Q: The target is a CheW-like domain-containing protein: MSGAETISPFRLLYDIERRIREHMVPLPEPEARVGSWKGVTFRLKEWHLVAKQGVVQEIIASSRTTRVPGTQPWVVGIANIHGDPVPVVDLVDFFWGERSPTDPASRILLVRDGEIVCGILVSEVMGVHYFSEQDLCDEPHPFPVELGDYLAGCYRHGEVLWGEFNMQGLLQSPGIIDLSAN

The starting design is a 68-residue minibinder: GYIYTVEFRRNEYGDLTYLMSQNDKGDHLQSIPDDTLDEILEKYDAEILDAEYDEDRDIVNVKILIPN

A model of the two together, with the target as the first chain:
Amino acid sequence: MSGAETISPFRLLYDIERRIREHMVPLPEPEARVGSWKGVTFRLKEWHLVAKQGVVQEIIASSRTTRVPGTQPWVVGIANIHGDPVPVVDLVDFFWGERSPTDPASRILLVRDGEIVCGILVSEVMGVHYFSEQDLCDEPHPFPVELGDYLAGCYRHGEVLWGEFNMQGLLQSPGIIDLSAN
Amino acid sequence: GYIYTVEFRRNEYGDLTYLMSQNDKGDHLQSIPDDTLDEILEKYDAEILDAEYDEDRDIVNVKILIPN
Repeated sequence: MSGAETISPFRLLYDIERRIREHMVPLPEPEARVGSWKGVTFRLKEWHLVAKQGVVQEIIASSRTTRVPGTQPWVVGIANIHGDPVPVVDLVDFFWGERSPTDPASRILLVRDGEIVCGILVSEVMGVHYFSEQDLCDEPHPFPVELGDYLAGCYRHGEVLWGEFNMQGLLQSPGIIDLSAN
Repeated sequence: GYIYTVEFRRNEYGDLTYLMSQNDKGDHLQSIPDDTLDEILEKYDAEILDAEYDEDRDIVNVKILIPN
């Protein structure tokens, strides 16, 4: 019996990248990224949404929260993020009155607009994607009415319709502003 | 050092982009959403300990060691 040689982490990662390429249709060369914008893509229930990257500071897997009595049901609580108390909002509950189920895919988007800092619990995050005017969808969007006041546009990216989510508008809403006040 | 599990997903350009990080105490790395594996390794002077691909979720899990 010969002992197995230790495989370096870089070789392991290279093998993983090779296996990914073998299971996926080859990605096209990136088109020029000049003139496009970066967005953080996320999901609320079955709806695919994108927020401009500049408003999203971090993506957090989970955080301990302290429930605050007397707040709306969609307020998860206060979390300690890098030493700062940050309110966390369940965005599915905010829009539909349904508490998000416990799901390993769930993430907290740490978002900021000026002095307002908030954690936004979403169903899933798919990472950073590029969007351009060429992706714009002319048609009436199919997104539910609850999201309508927060949709700035609709983009088709492959077979998926993405709603551009106005995160700044959300943060400026009266309910959210009151959570973030001084 | 500190050991973190870091999740990445491949974007439409083939880059592995950051999704989350966590250690055994529930702490996370302070990073921007567009951080790539290479940028995180350089930023934290980190060493890769292990990596695996979760085919069902299309997620690459990387275990890294960050020196004290």

How does it sit?

A: Its first two strands and nearby loops lie against the target's strands. Binder Glu7, Arg9, Asp15 and Asp34 form salt bridges with target Arg107, Glu124, Arg33 and Lys38, respectively, while binder Leu19 and Pro33 supply nonpolar packing. All structures here are computed models, and the binding outcomes are predictions drawn from them, not measurements.

Q: The first trial is p.Gln30Glu, at a binder loop residue resting against target His82. What happens?

A: It scores below the starting design, and no reliable binding pose emerges. Glutamate keeps the shape but adds a charge, which nearby target Glu58 may repel.

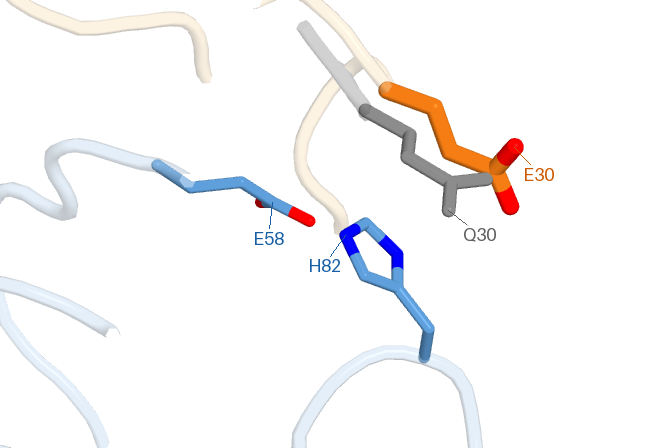
Position 30 in p.Gln30Glu, with the old side chain gray, the new one orange, and target Glu58 and His82 blue. The close-ups each come from a single predicted structure, whose polar contacts are dashed; a bond that most other predictions lack is treated as absent in the text.

Q: Binder Glu12 hydrogen-bonds to target His129 and the Tyr130 backbone, and touches His157. What about p.Glu12Ser?

A: Predicted binding is essentially unchanged, so the starting design stays. Serine keeps the backbone bond and meets target Pro28 and Tyr130, perhaps offsetting the lost histidine contacts.

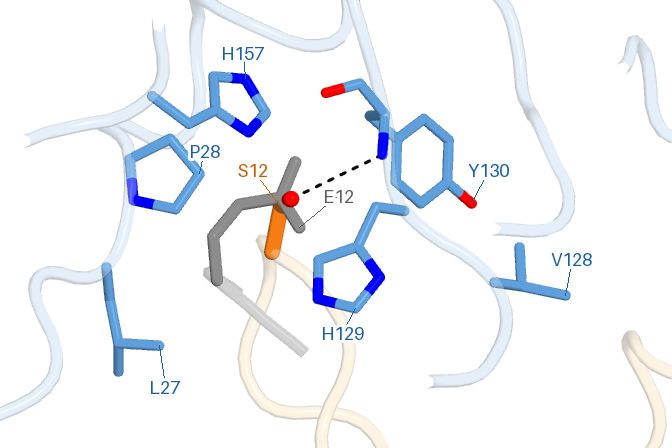
The p.Glu12Ser site with target Pro28, His129, Tyr130 and His157.

Q: And p.Ser31Val, where the serine only grazes target Gln57 and Glu58?

A: This is predicted to strengthen binding and becomes the working design. Valine is just as peripheral, so its own contacts do not explain the gain. Packing changes elsewhere, with binder Thr17 now reaching target Val128.

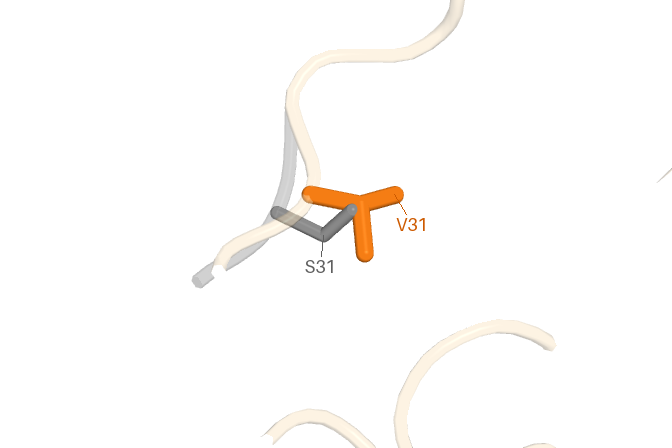
A close view of p.Ser31Val, with no target residue near enough to draw.

Q: Binder Asp34 pairs with target Lys38 and touches Gln53. How does p.Asp34Asn fare?

A: It is predicted to destabilize the complex severely, leaving the binder's placement uncertain. Asparagine is similar in size but neutral, which suggests that the charge pairing matters.

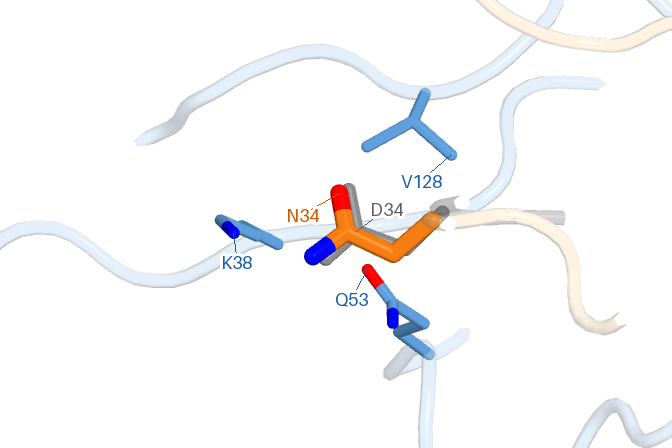
The p.Asp34Asn site with target Lys38, Gln53 and Val128.

Q: What does p.Thr17Asn do to the strand residue lying against target Val128?

A: The variant scores below the working design. Asparagine adds contact with target Gly127 and a hydrogen bond to the Val128 backbone, but packing elsewhere on target Pro28, Ile59 and Tyr130 is reduced. Threonine's branched shape may suit the strand better.

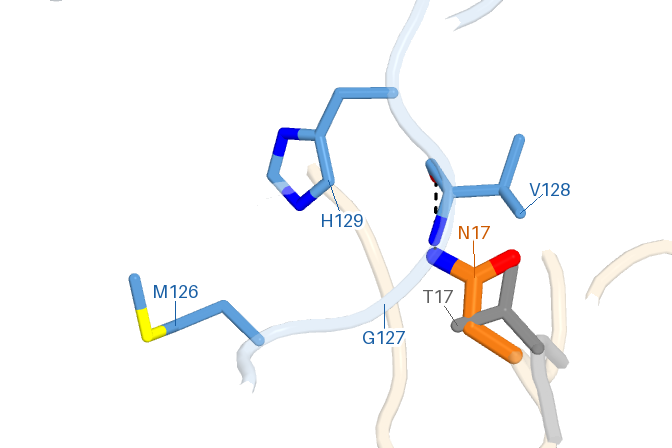
The mutation p.Thr17Asn beside target Met126 through His129.

Q: Binder Asn11 bonds to the backbone of target Val128 and touches His129, while binder Asp50 skims target Pro9. What comes of p.Asn11Gln + p.Asp50Ala?

A: Together they are predicted to weaken binding. Gln11 makes only glancing contacts, Ala50 has no consistent partner, and binder Glu12 loses target His129. The longer amide may misplace the hydrogen bond, though neither mutation is tested alone.

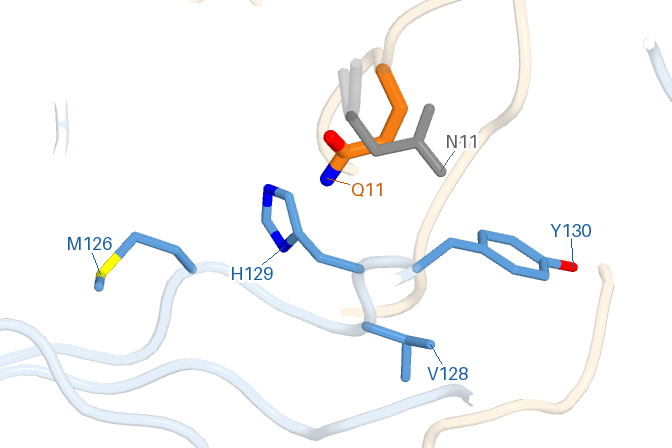
The p.Asn11Gln site with target Met126, Val128, His129 and Tyr130.

Q: Next is p.Glu12Gln + p.His28Phe. Binder Glu12 bonds to target His129 and the Tyr130 backbone; binder His28 bonds to target Glu58 and His82 and leans on Ile60. What is the outcome?

A: The pair scores far above the working design and is carried forward. Gln12 loses the bond to target His129 but keeps its packing and backbone bond. Phe28 gives up histidine's hydrogen bonds and nestles against target Ile60, Ile81 and His82. A nonpolar ring plausibly suits those isoleucines, but the credit cannot be assigned to either mutation.

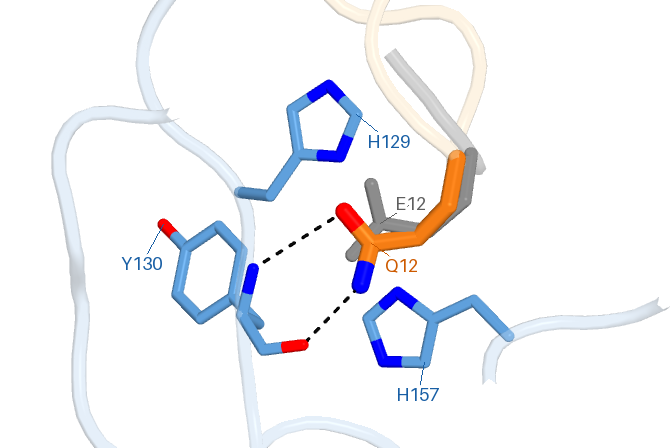
The mutation p.Glu12Gln with target His129, Tyr130 and His157.

Q: Binder Thr17 now lies against target Gly127 and Val128. What about p.Thr17Leu?

A: Binding is predicted to weaken sharply, and the model finds no dependable arrangement. Leucine and asparagine both extend farther than threonine and lack its branch next to the backbone, so shape may matter more here than polarity.

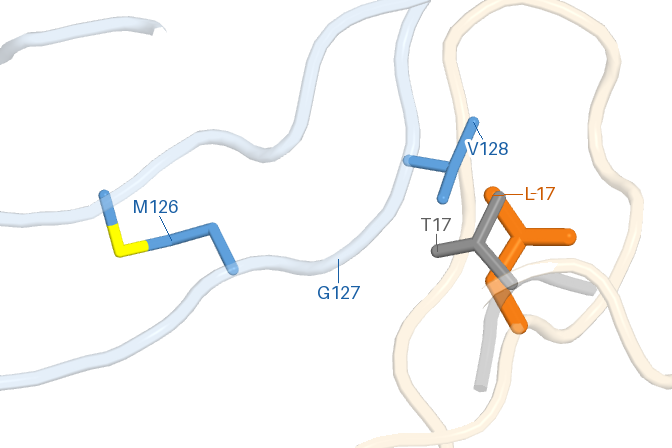
The p.Thr17Leu site with target Met126, Gly127 and Val128.

Q: Binder Asp15 forms a salt bridge with target Arg33. How does p.Asp15Glu compare?

A: It scores about level and is not kept. Glutamate preserves the bridge, probably because the flexible arginine accommodates the extra length.

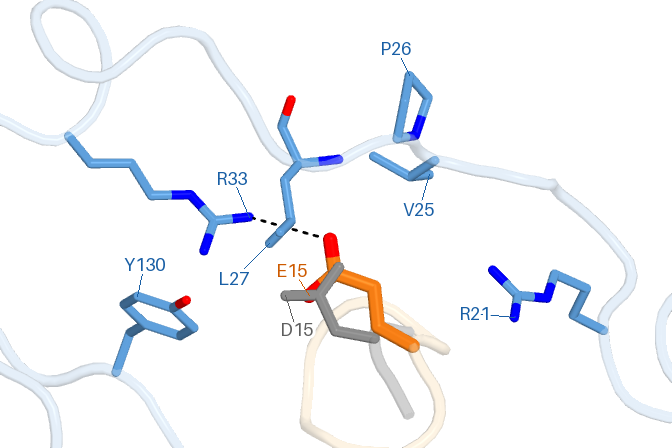
The mutation p.Asp15Glu amid target residues including Arg21, Arg33 and Tyr130.

Q: And p.Leu29Tyr, at a loop residue that only brushes target Glu58 and His82?

A: That scores far below the working design, with no trustworthy pose. Leucine's sparse contacts do not explain this. Tyrosine might disturb the loop carrying binder Phe28 and Gln30.

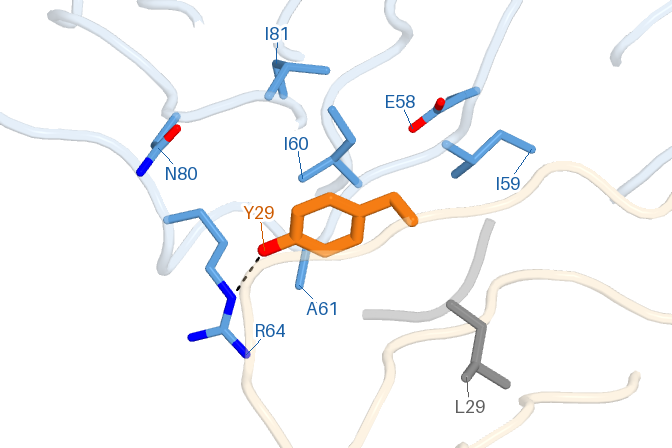
The p.Leu29Tyr site with target residues including Glu58, Ile60 and Ile81.

Q: Binder Ile48 has no steady target partner in the working design. What does p.Ile48Glu do?

A: It is predicted to stabilize the complex and joins the working design. The pose shifts, and Glu48 lies against target Tyr14 and hydrogen-bonds to it. Binder Ala51 gains contacts with target Arg11 and Tyr14, and binder Tyr53 meets target Phe10. A carboxylate can accept a bond from tyrosine's hydroxyl, which may help settle this strand against the target helix.

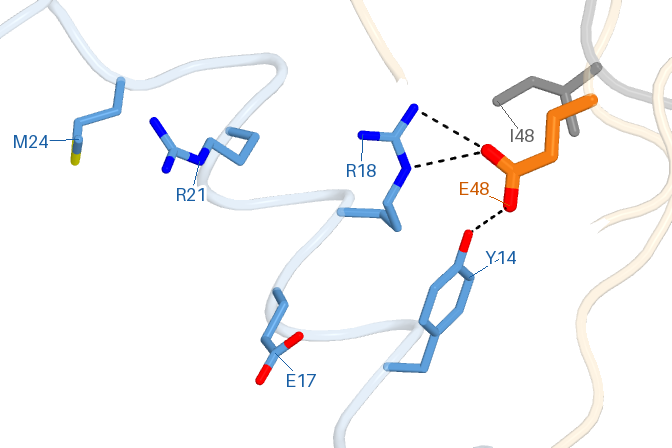
The mutation p.Ile48Glu with target Tyr14, Glu17, Arg18, Arg21 and Met24.

Q: Binder Ala51 touches target Tyr14 and bonds through its own backbone to target Arg11. What about p.Ala51Val?

A: Predicted stability hardly moves, so alanine stays. Valine contacts target Phe10, Arg11 and Tyr14 but loses the backbone bond, possibly an even trade.

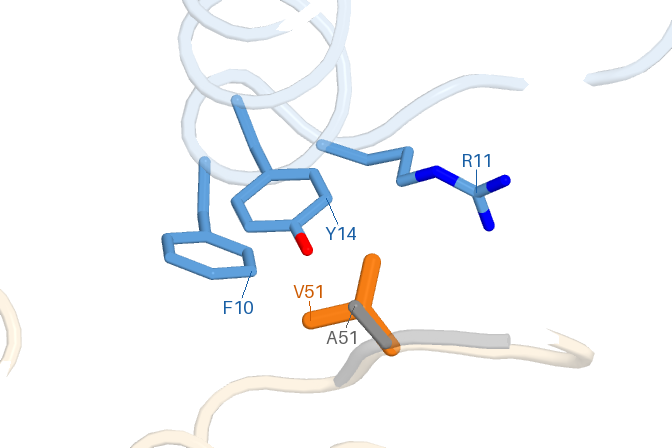
The p.Ala51Val site with target Phe10, Arg11 and Tyr14.

Q: Binder Leu19 sits against target Val125 and Met126. How does p.Leu19Lys fare?

A: It is predicted to destabilize the complex greatly, and the binder cannot be placed with confidence. The likely cost is burying a charge against nonpolar residues.

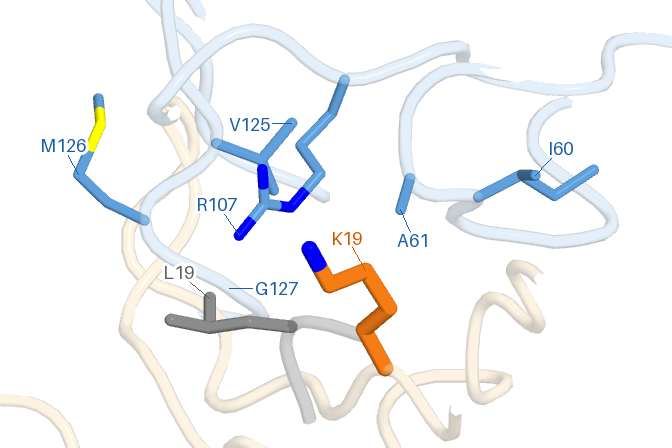
The p.Leu19Lys variant laid onto the earlier design's pose, with target residues including Arg107, Val125 and Met126.

Q: What follows from p.Glu52Lys, where the glutamate scarcely reaches target Phe10?

A: The two designs score alike, and glutamate is retained. Lysine also just skirts Phe10, so the charge here probably matters little.

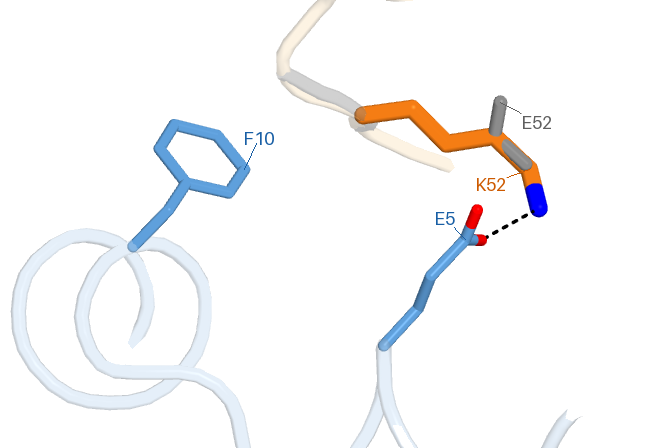
The mutation p.Glu52Lys with target Glu5 and Phe10.

Q: Binder Arg9 makes a salt bridge with target Glu124. What about p.Arg9His?

A: This is predicted to weaken binding substantially. Histidine loses the bridge and only grazes target Met126. The pose shifts, breaking the hydrogen bonds to target Tyr14 and Arg11, although binder Glu48 finds target Ser8. Histidine, shorter and mostly neutral, probably cannot supply arginine's reach and charge.

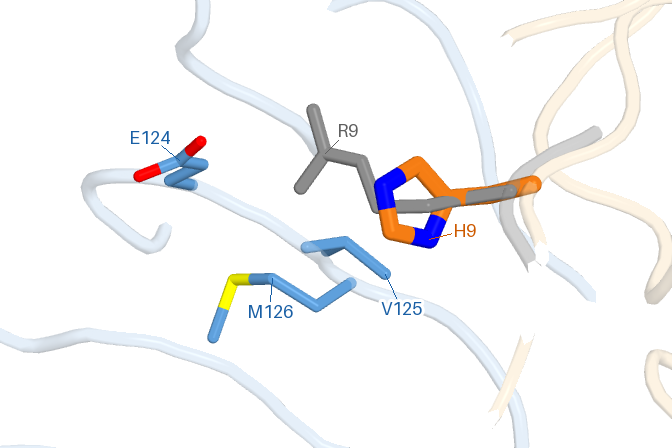
The p.Arg9His site with target Glu124, Val125 and Met126.

Q: Which design comes out best overall?

A: The one carrying p.Glu12Gln + p.His28Phe + p.Ser31Val + p.Ile48Glu, which scores far above the start and has a confidently predicted interface: GYIYTVEFRRNQYGDLTYLMSQNDKGDFLQVIPDDTLDEILEKYDAEELDAEYDEDRDIVNVKILIPN

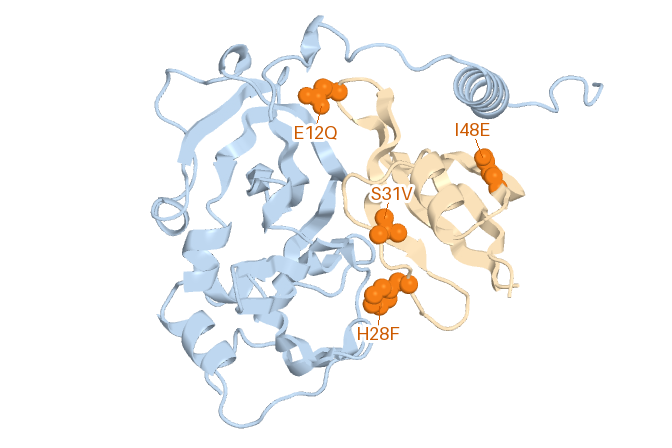
The whole final complex, with the target pale blue, the binder pale orange and the side chains that differ from the start as orange spheres.

Q: What does this target want from a binder?

A: The predictions favor nonpolar packing on and around the target's strands, flanked by matched charges. That means binder Leu19 against target Val125 and Met126, and compact binder Thr17 against target Gly127 and Val128. They favor a long positive side chain at binder position 9 for target Glu124, aspartate at 34 for target Lys38, and either acid at 15 for target Arg33. Binder Glu48 adds a hydrogen bond to target Tyr14. Binder Phe28, on target Ile60 and Ile81, is favored in combination with binder Gln12, while Val31 helps for reasons that remain unclear.

The predictions disfavor neutralizing binder position 9 or 34, putting lysine at 19 or glutamate at 30, lengthening the side chain at 17, and placing tyrosine at 29.